# Side-chain replacements in a minibinder for Trichomonas vaginalis profilin

The target is profilin, a small actin-binding protein, from the parasite Trichomonas vaginalis. The site combines strand residues with two helical patches and the neighbouring loops, offering a mixture of aromatic, aliphatic and charged groups.

Target sequence: MSAPTIETVKQSNPDWQNFVLFTEDGTNLLSTTEVKPEEITTWLGLFKDFDETIKAGLTYDGVHYHVHRFYDGLLYGRADPNIKKTNGFCLIKSQRSAEKKPIVLLFTFDLPATTARLVPAANKYLESVKEQFQ

Starting minibinder, 91 residues: METTIKLNLMGIEITAIAELIKKEGSKEIYKVTIKANGKEFPAQVDLDKEENSMSVYLLSEDGKKYDRKSLGSSKYEELFHAYDVAEVLMQ

Structure prediction before any mutation:
Amino acid sequence: MSAPTIETVKQSNPDWQNFVLFTEDGTNLLSTTEVKPEEITTWLGLFKDFDETIKAGLTYDGVHYHVHRFYDGLLYGRADPNIKKTNGFCLIKSQRSAEKKPIVLLFTFDLPATTARLVPAANKYLESVKEQFQ
Amino acid sequence: METTIKLNLMGIEITAIAELIKKEGSKEIYKVTIKANGKEFPAQVDLDKEENSMSVYLLSEDGKKYDRKSLGSSKYEELFHAYDVAEVLMQ
């Protein structure tokens, strides 16, 4: 079974605005936008410390997001409401088989799609495809 | 006038009663009473359904908005429960 493409990921997840799939060692596997290596390094650092992560937030594609939830391997939140759109993000890290580095998914979405629907669905999707990437 | 909301997000049960207190075109303001983790607390939710934007505030007992930057961790959890409720009201 071949690895998902941008097209098949979009077909499976039509409510995602943009997404990035990468490994814990910093390799960009698949992305809908240009992503710099230093951005990936910064996002990986967000899993480490609650207080620092809440203070820093997440920046992606020119948008700054406040982090609302910080769980082991799972962050989500929303952009600053004084920007015209209040869109959301989710960052999920999942362990893979012993021969592969953990995989990380960052995706964004717009209202009226909800965090309560999309985050569990994205987790399920990531679990179903994570071993298909190298 | 009143909407009952029930959510289960990653194992956390949230219920709320939301009352629309002002509507001006696409802009709506709700007073919300939220129950989560055995606590009950009030919030205000300001929506703009044309701009797909929301502002969420916890309220003190006297109805004043808490300053988001001065919240402790327990109040942050309540604020984020209120954001989860606000997303449902936006639909």

All structures and effects on binding described here are a model's predictions, presumably reasonable but not measured. Each variant carries one replacement and is compared with the template, the best design up to that point, which changes only where stated.

## The binder's C-terminal helix

E87L in the binder helix is predicted to destabilize the complex. The glutamate forms a salt bridge with target R78, lies against target T114, and hydrogen-bonds to target T115, including its backbone. With leucine, the model cannot place the binder reliably. Leucine can make none of these polar bonds, which suggests that the position needs a hydrogen-bonding group.

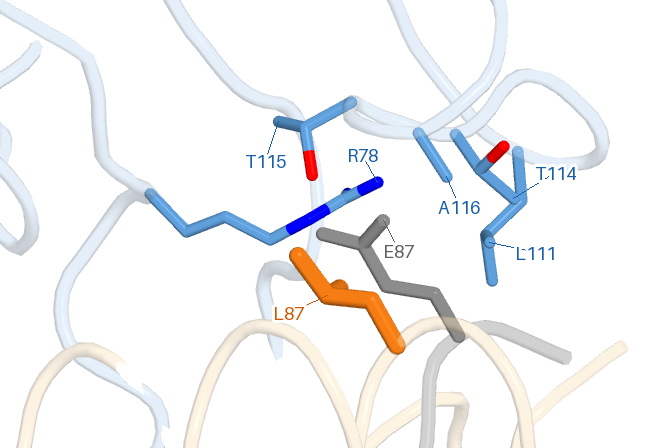
Binder E87L beside target R78, T114 and T115, with the old side chain in gray, the new one in orange and target residues in blue. Each close-up shows one of several predicted models, with close polar atoms joined by dashes; some don't hold up in repeat predictions, and the text doesn't count them.

D84G, about one helical turn earlier, leaves predicted stability essentially unchanged. The aspartate's salt bridge to target R69 disappears, as does binder H81's hydrogen bond to that arginine, and glycine makes no lasting contact. However, binder E77 now pairs with R69 and binder F80 reaches target Y76, which may offset the losses.

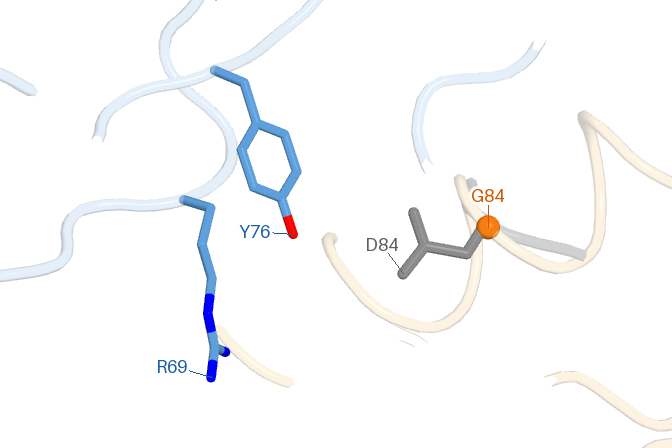
Binder D84G with target R69 and Y76.

The binder replacement H81Y has no appreciable effect on predicted stability. Histidine hydrogen-bonds to target R69; tyrosine also does so and rests against the arginine, while binder L9 gains contact with target P120. In this pose, either polar ring appears able to serve R69.

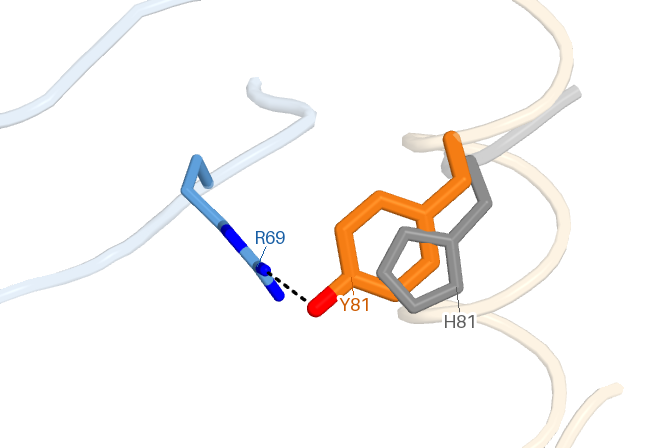
Binder H81Y next to target R69.

E77L is likewise predicted to be neutral. This binder helix position only grazes target R69, whether it holds glutamate or leucine, so there is probably little to lose by removing the charge. A new contact between binder F80 and target I54 brings no evident benefit.

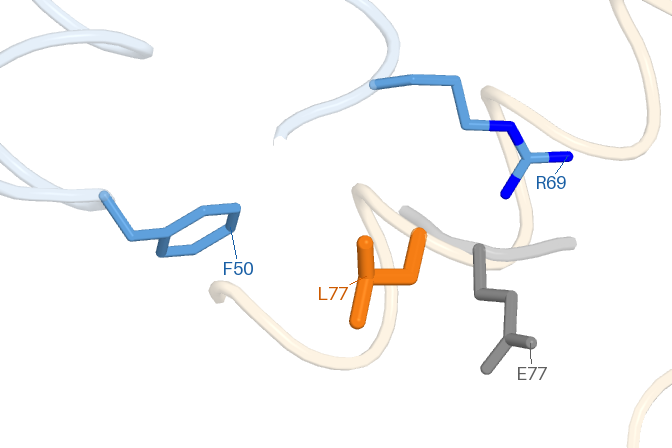
Binder E77L with target F50 and R69.

With E87Q, the binder is predicted to form a more stable complex, and this variant becomes the template. Glutamine gives up the salt bridge to target R78 but still touches R78 and T114 and keeps the hydrogen bonds to T115. The binder repositions: its S53 meets target P81, its Y76 and F80 meet target F50, and its M54 leaves target L111. A plausible reading is that an amide satisfies T115 without the cost of burying a charge, allowing a better fit elsewhere.

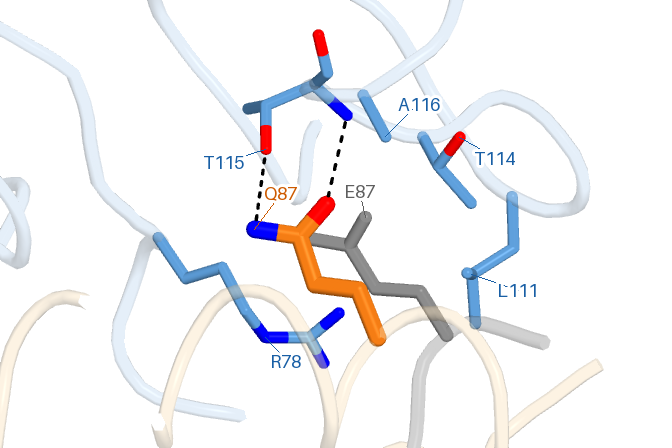
Binder E87Q among target R78, L111, T114, T115 and A116.

At the next helix position, V88E is predicted to stabilize the complex greatly and is carried into the template. Valine has no persistent partner, whereas the longer, polar glutamate hydrogen-bonds to target T114. Farther along the helix, binder E77 gains a hydrogen bond to target Y71, and binder F80 contacts the same ring. The added bonds probably secure the helix at separate points, outweighing lost contacts with target V119 and I54.

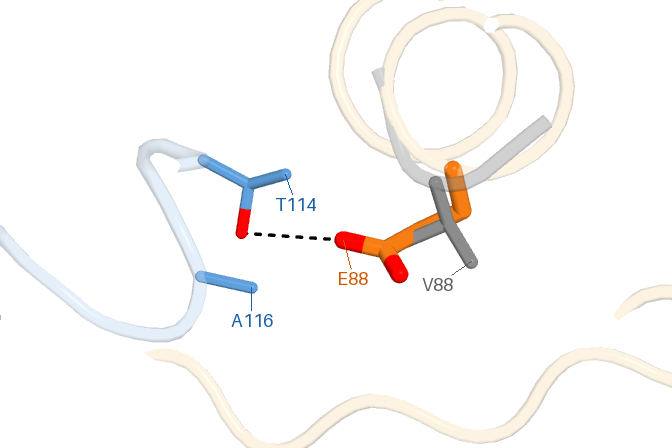
Binder V88E with target T114 and A116.

The reversion Q87E lowers the predicted stability of the complex. Binder glutamate restores the salt bridge to target R78 and retains the hydrogen bonds to target T115, but binder S53, M54 and Y76 lose their contacts with target P81, R78 and F50, respectively. The ion pair apparently does not repay the poorer fit around it, and the template keeps Q87.

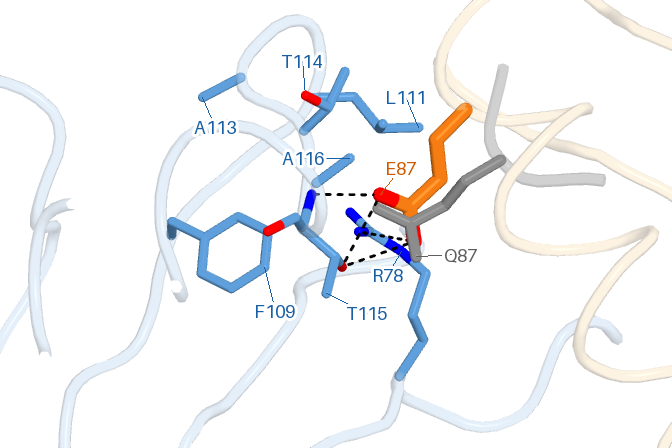
Binder Q87E with target R78, T114, T115 and neighbouring residues.

## Nonpolar contacts from the binder's sheet, loop and helix

In the loop after the binder's first strand, M10Q is predicted to destabilize the complex. Methionine lies against P120 and N123 of a target helix, while glutamine sits by target Y71 and L74 instead. The pose changes, and binder L9 parts from target Y76. The proline's nonpolar ring probably suits a thioether better than an amide of similar length.

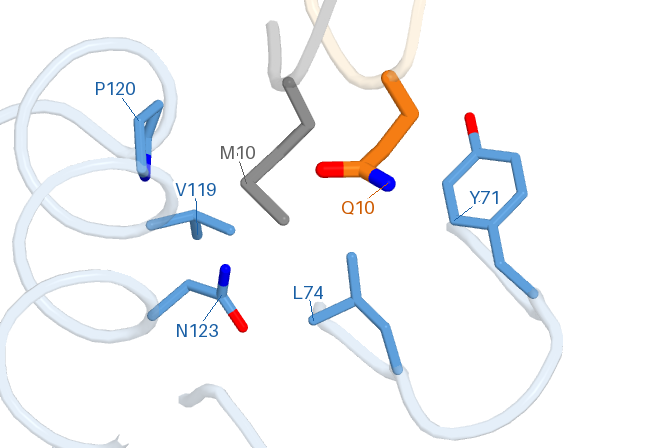
Binder M10Q with target Y71, L74, V119, P120 and N123.

Adding a hydroxyl to a ring on the binder helix, F80Y, also reduces predicted stability. Phenylalanine is surrounded by target F50, H68, R69, F70 and Y71; tyrosine retains only H68. The binder moves, and its E77 loses the hydrogen bond to target Y71. This pocket seems to lack either room or a polar partner for the extra oxygen.

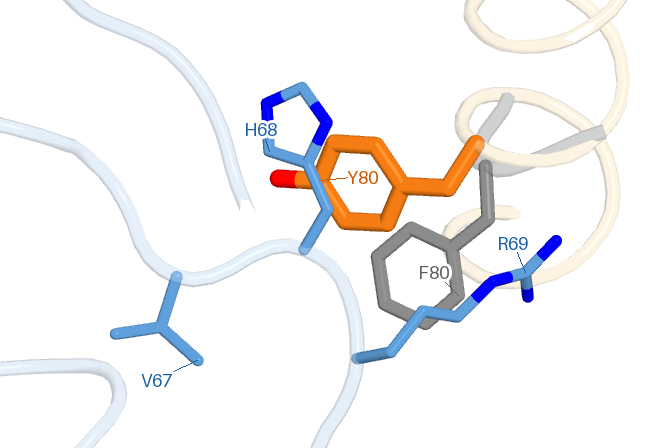
Binder F80Y near target V67, H68 and R69, with the old binder superposed on the new pose.

I12Q, on the binder's second strand, gives a complex predicted to be less stable. Isoleucine rests against the ring of target Y71, which glutamine scarcely reaches. In the altered pose, binder Y76 also separates from target F50 and I54. A branched hydrocarbon is probably the better cover for this aromatic surface, and it favors strand structure as well.

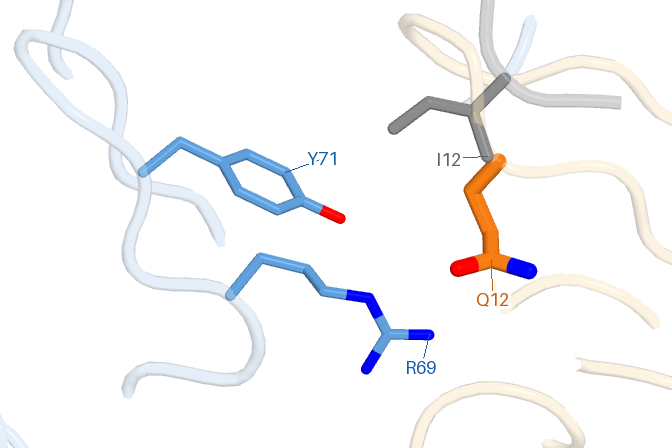
Binder I12Q with target R69 and Y71.

L7V shortens a side chain on the binder's first strand and is predicted to destabilize the complex severely. Leucine reaches target A116, but valine makes only marginal contact. The binder settles differently, with its M10 leaving target P120 and N123. Because alanine projects so little, the binder probably has to supply the reach, although changed packing within the binder could also contribute.

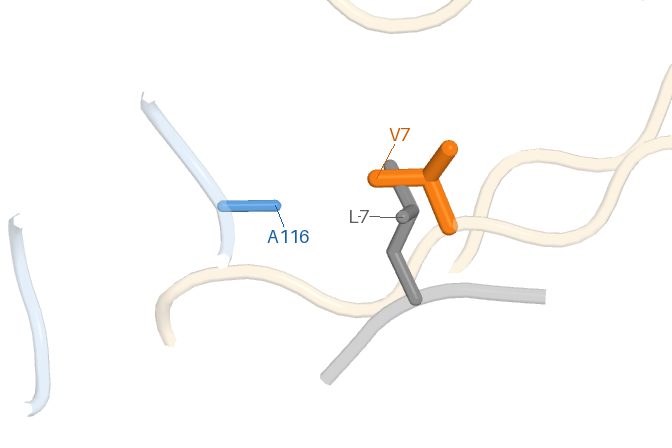
Binder L7V opposite target A116.

A large predicted loss of stability follows M54Q on the binder's fifth strand. Methionine lies along target R78, whereas glutamine contacts target L111 in a displaced pose. Binder S53 leaves target P81, and binder Y76 leaves target F50 and I54. Although arginine is charged, its aliphatic stem and flat guanidinium offer a packing surface that methionine may match better.

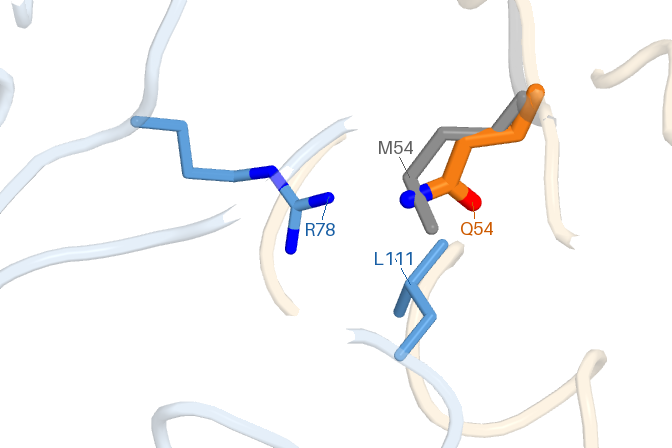
Binder M54Q with target R78 and L111, the old binder overlaid on the new pose.

## Around target R69, Y76 and T115

H81Y, now in a binder carrying Q87 and E88, is predicted to destabilize the complex strongly. This time tyrosine touches target R69 without replacing the histidine's hydrogen bond. The pose moves, and the bond from binder E77 to target Y71 breaks. The earlier tolerance of tyrosine therefore seems to depend on a helix placement that lets the larger ring keep the bond to R69.

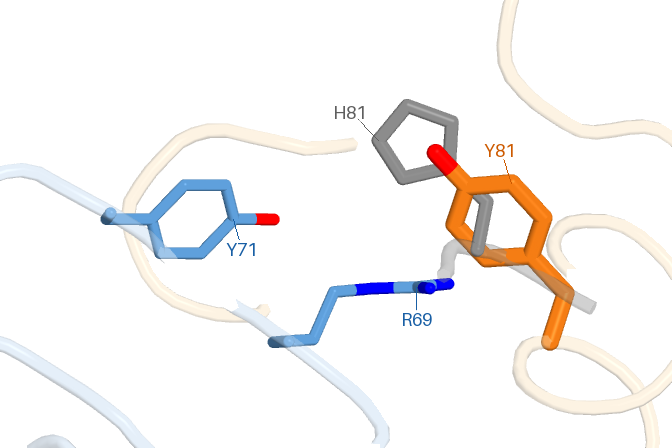
Binder H81Y with target R69 and Y71.

For Q87Y, the prediction is a much less stable complex. Binder glutamine fits among target R78, T114 and T115 and hydrogen-bonds to the last of these; with tyrosine, no dependable binding arrangement emerges. Together with the leucine result, this suggests that the site needs a slender side chain with a polar tip, which a bulky, rigid phenol cannot imitate.

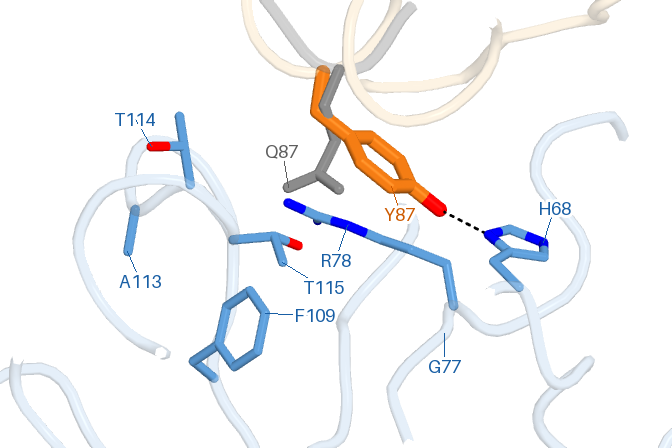
Binder Q87Y with target H68, R78, T114, T115 and nearby residues.

L9M, on the binder's first strand, is predicted to stabilize the complex, and the variant becomes the template. Leucine touches target R69 and Y76. Methionine keeps Y76 and exchanges R69 for T115, V119 and P120 on the target helix. Binder M10 also gains target V119, while binder Q87 loses contact with target R78. The longer, unbranched chain probably fills the space between the target's sheet and helix more completely.

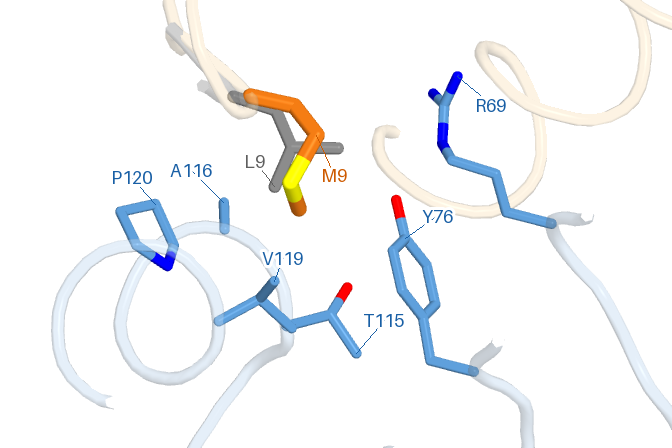
Binder L9M with target R69, Y76, T115, A116, V119 and P120.

In this template, Q87E is predicted to destabilize the complex substantially. Binder glutamate again pairs with target R78 and keeps the hydrogen bonds to target T115, but it loses contact with target T114. R78 also gives up a backbone hydrogen bond with binder N52 and its contact with binder M54. The salt bridge may draw the arginine away from these partners, which would help explain the repeated preference for glutamine.

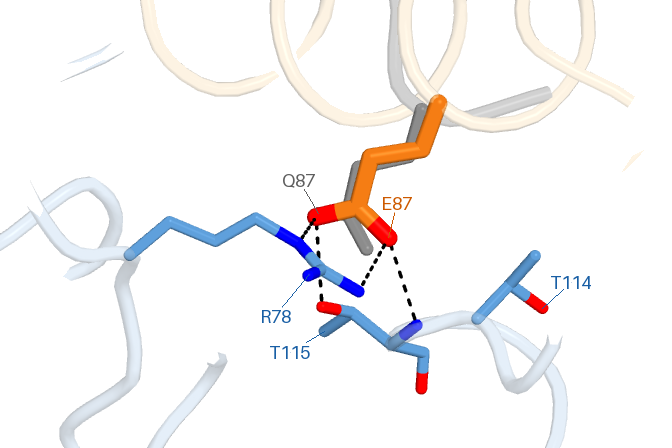
Binder Q87E with target R78, T114 and T115.

## The target's L111 loop and the adjoining polar surface

N52Y, on the binder's fifth strand, sharply lowers predicted stability. The asparagine touches target L111 and has a backbone hydrogen bond with target R78. Tyrosine contacts target L111 and P112, but that bond is lost as the binder shifts, along with the contact between binder S53 and target P81. The ring probably gains its loop contact at the price of displacing the strand.

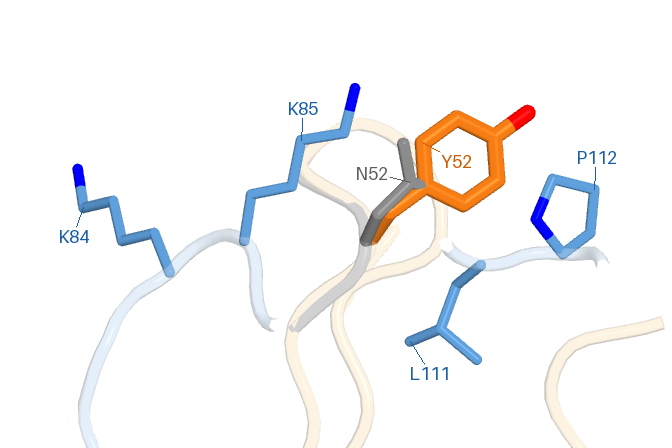
Binder N52Y near target K84, K85, L111 and P112, with the old binder superposed on the new pose.

Near the end of the binder helix, M90Y is predicted to destabilize the complex markedly. Both side chains contact target L111, so the direct interaction does not explain the difference. With tyrosine, however, binder N52 loses both target L111 and its backbone bond with target R78, and binder S53 leaves target P81. The rigid ring may crowd a region that flexible methionine shares with the strand.

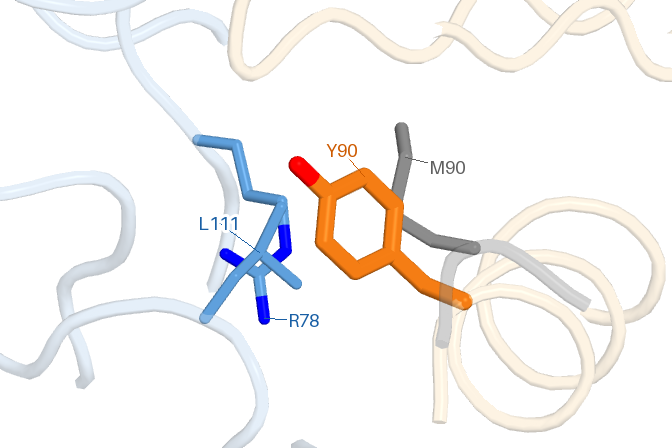
Binder M90Y with target R78 and L111.

The binder replacement D84N brings a large predicted destabilization. In this template, aspartate forms a salt bridge with target R69, hydrogen-bonds to target Y76 and T115, and lies against Y76. With asparagine, the model finds no trustworthy pose. An amide has nearly the same shape but lacks the charge and turns one acceptor into a donor, which probably disrupts this network. Glycine was tolerated in the starting design, where D84 had only the salt bridge and binder E77 could take it over, so the requirement appears to depend on context.

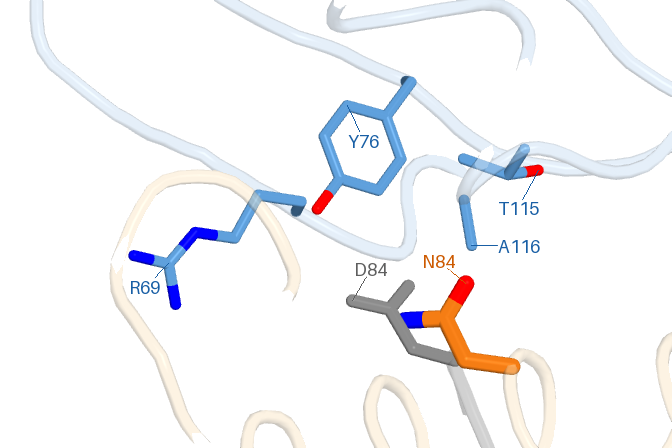
Binder D84N among target R69, Y76, T115 and A116.

## The resulting interface

The best design carries L9M/E87Q/V88E. It is predicted to form a far more stable complex than the starting design, and its interface is modelled with confidence.

Final sequence: METTIKLNMMGIEITAIAELIKKEGSKEIYKVTIKANGKEFPAQVDLDKEENSMSVYLLSEDGKKYDRKSLGSSKYEELFHAYDVAQELMQ

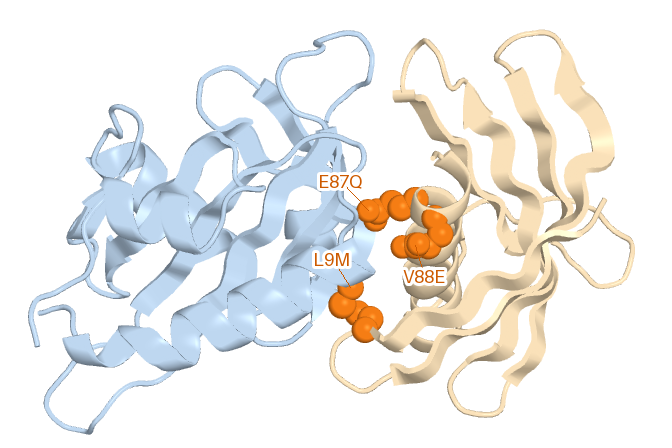
The whole final complex, with the target in pale blue, the binder in pale orange and the side chains that differ from the start as orange spheres.

The predictions favor a binder helix whose polar groups are closely matched to the target. Binder D84 supplies a carboxylate to target R69, Y76 and T115, and binder H81 adds a hydrogen bond to R69. Binder position 87 needs a slender hydrogen-bonding side chain for target T115, preferably neutral glutamine despite the nearby R78. Glutamate at binder position 88 reaches target T114. Binder E77 bonds to target Y71, though its replacement was tested only before that bond formed.

Around these groups, the predictions favor nonpolar side chains of the right length and shape. Binder F80 fills the pocket bounded by target F50 and H68 through Y71. Binder L7, M9 and M10 cover the target helix from T115 to N123, and binder I12 covers target Y71. Binder M54 and M90 supply flexible surfaces for target R78 and L111, with a compact N52 beside them.

In the modelled interface, the changes to avoid are glutamine at binder positions 10, 12 and 54, a shorter side chain at 7, asparagine at 84, leucine or glutamate at 87, and tyrosine at 52, 80, 81, 87 or 90. A new local contact is not favored when it costs several others, and a replacement tolerated in one template needs checking again once the pose has changed.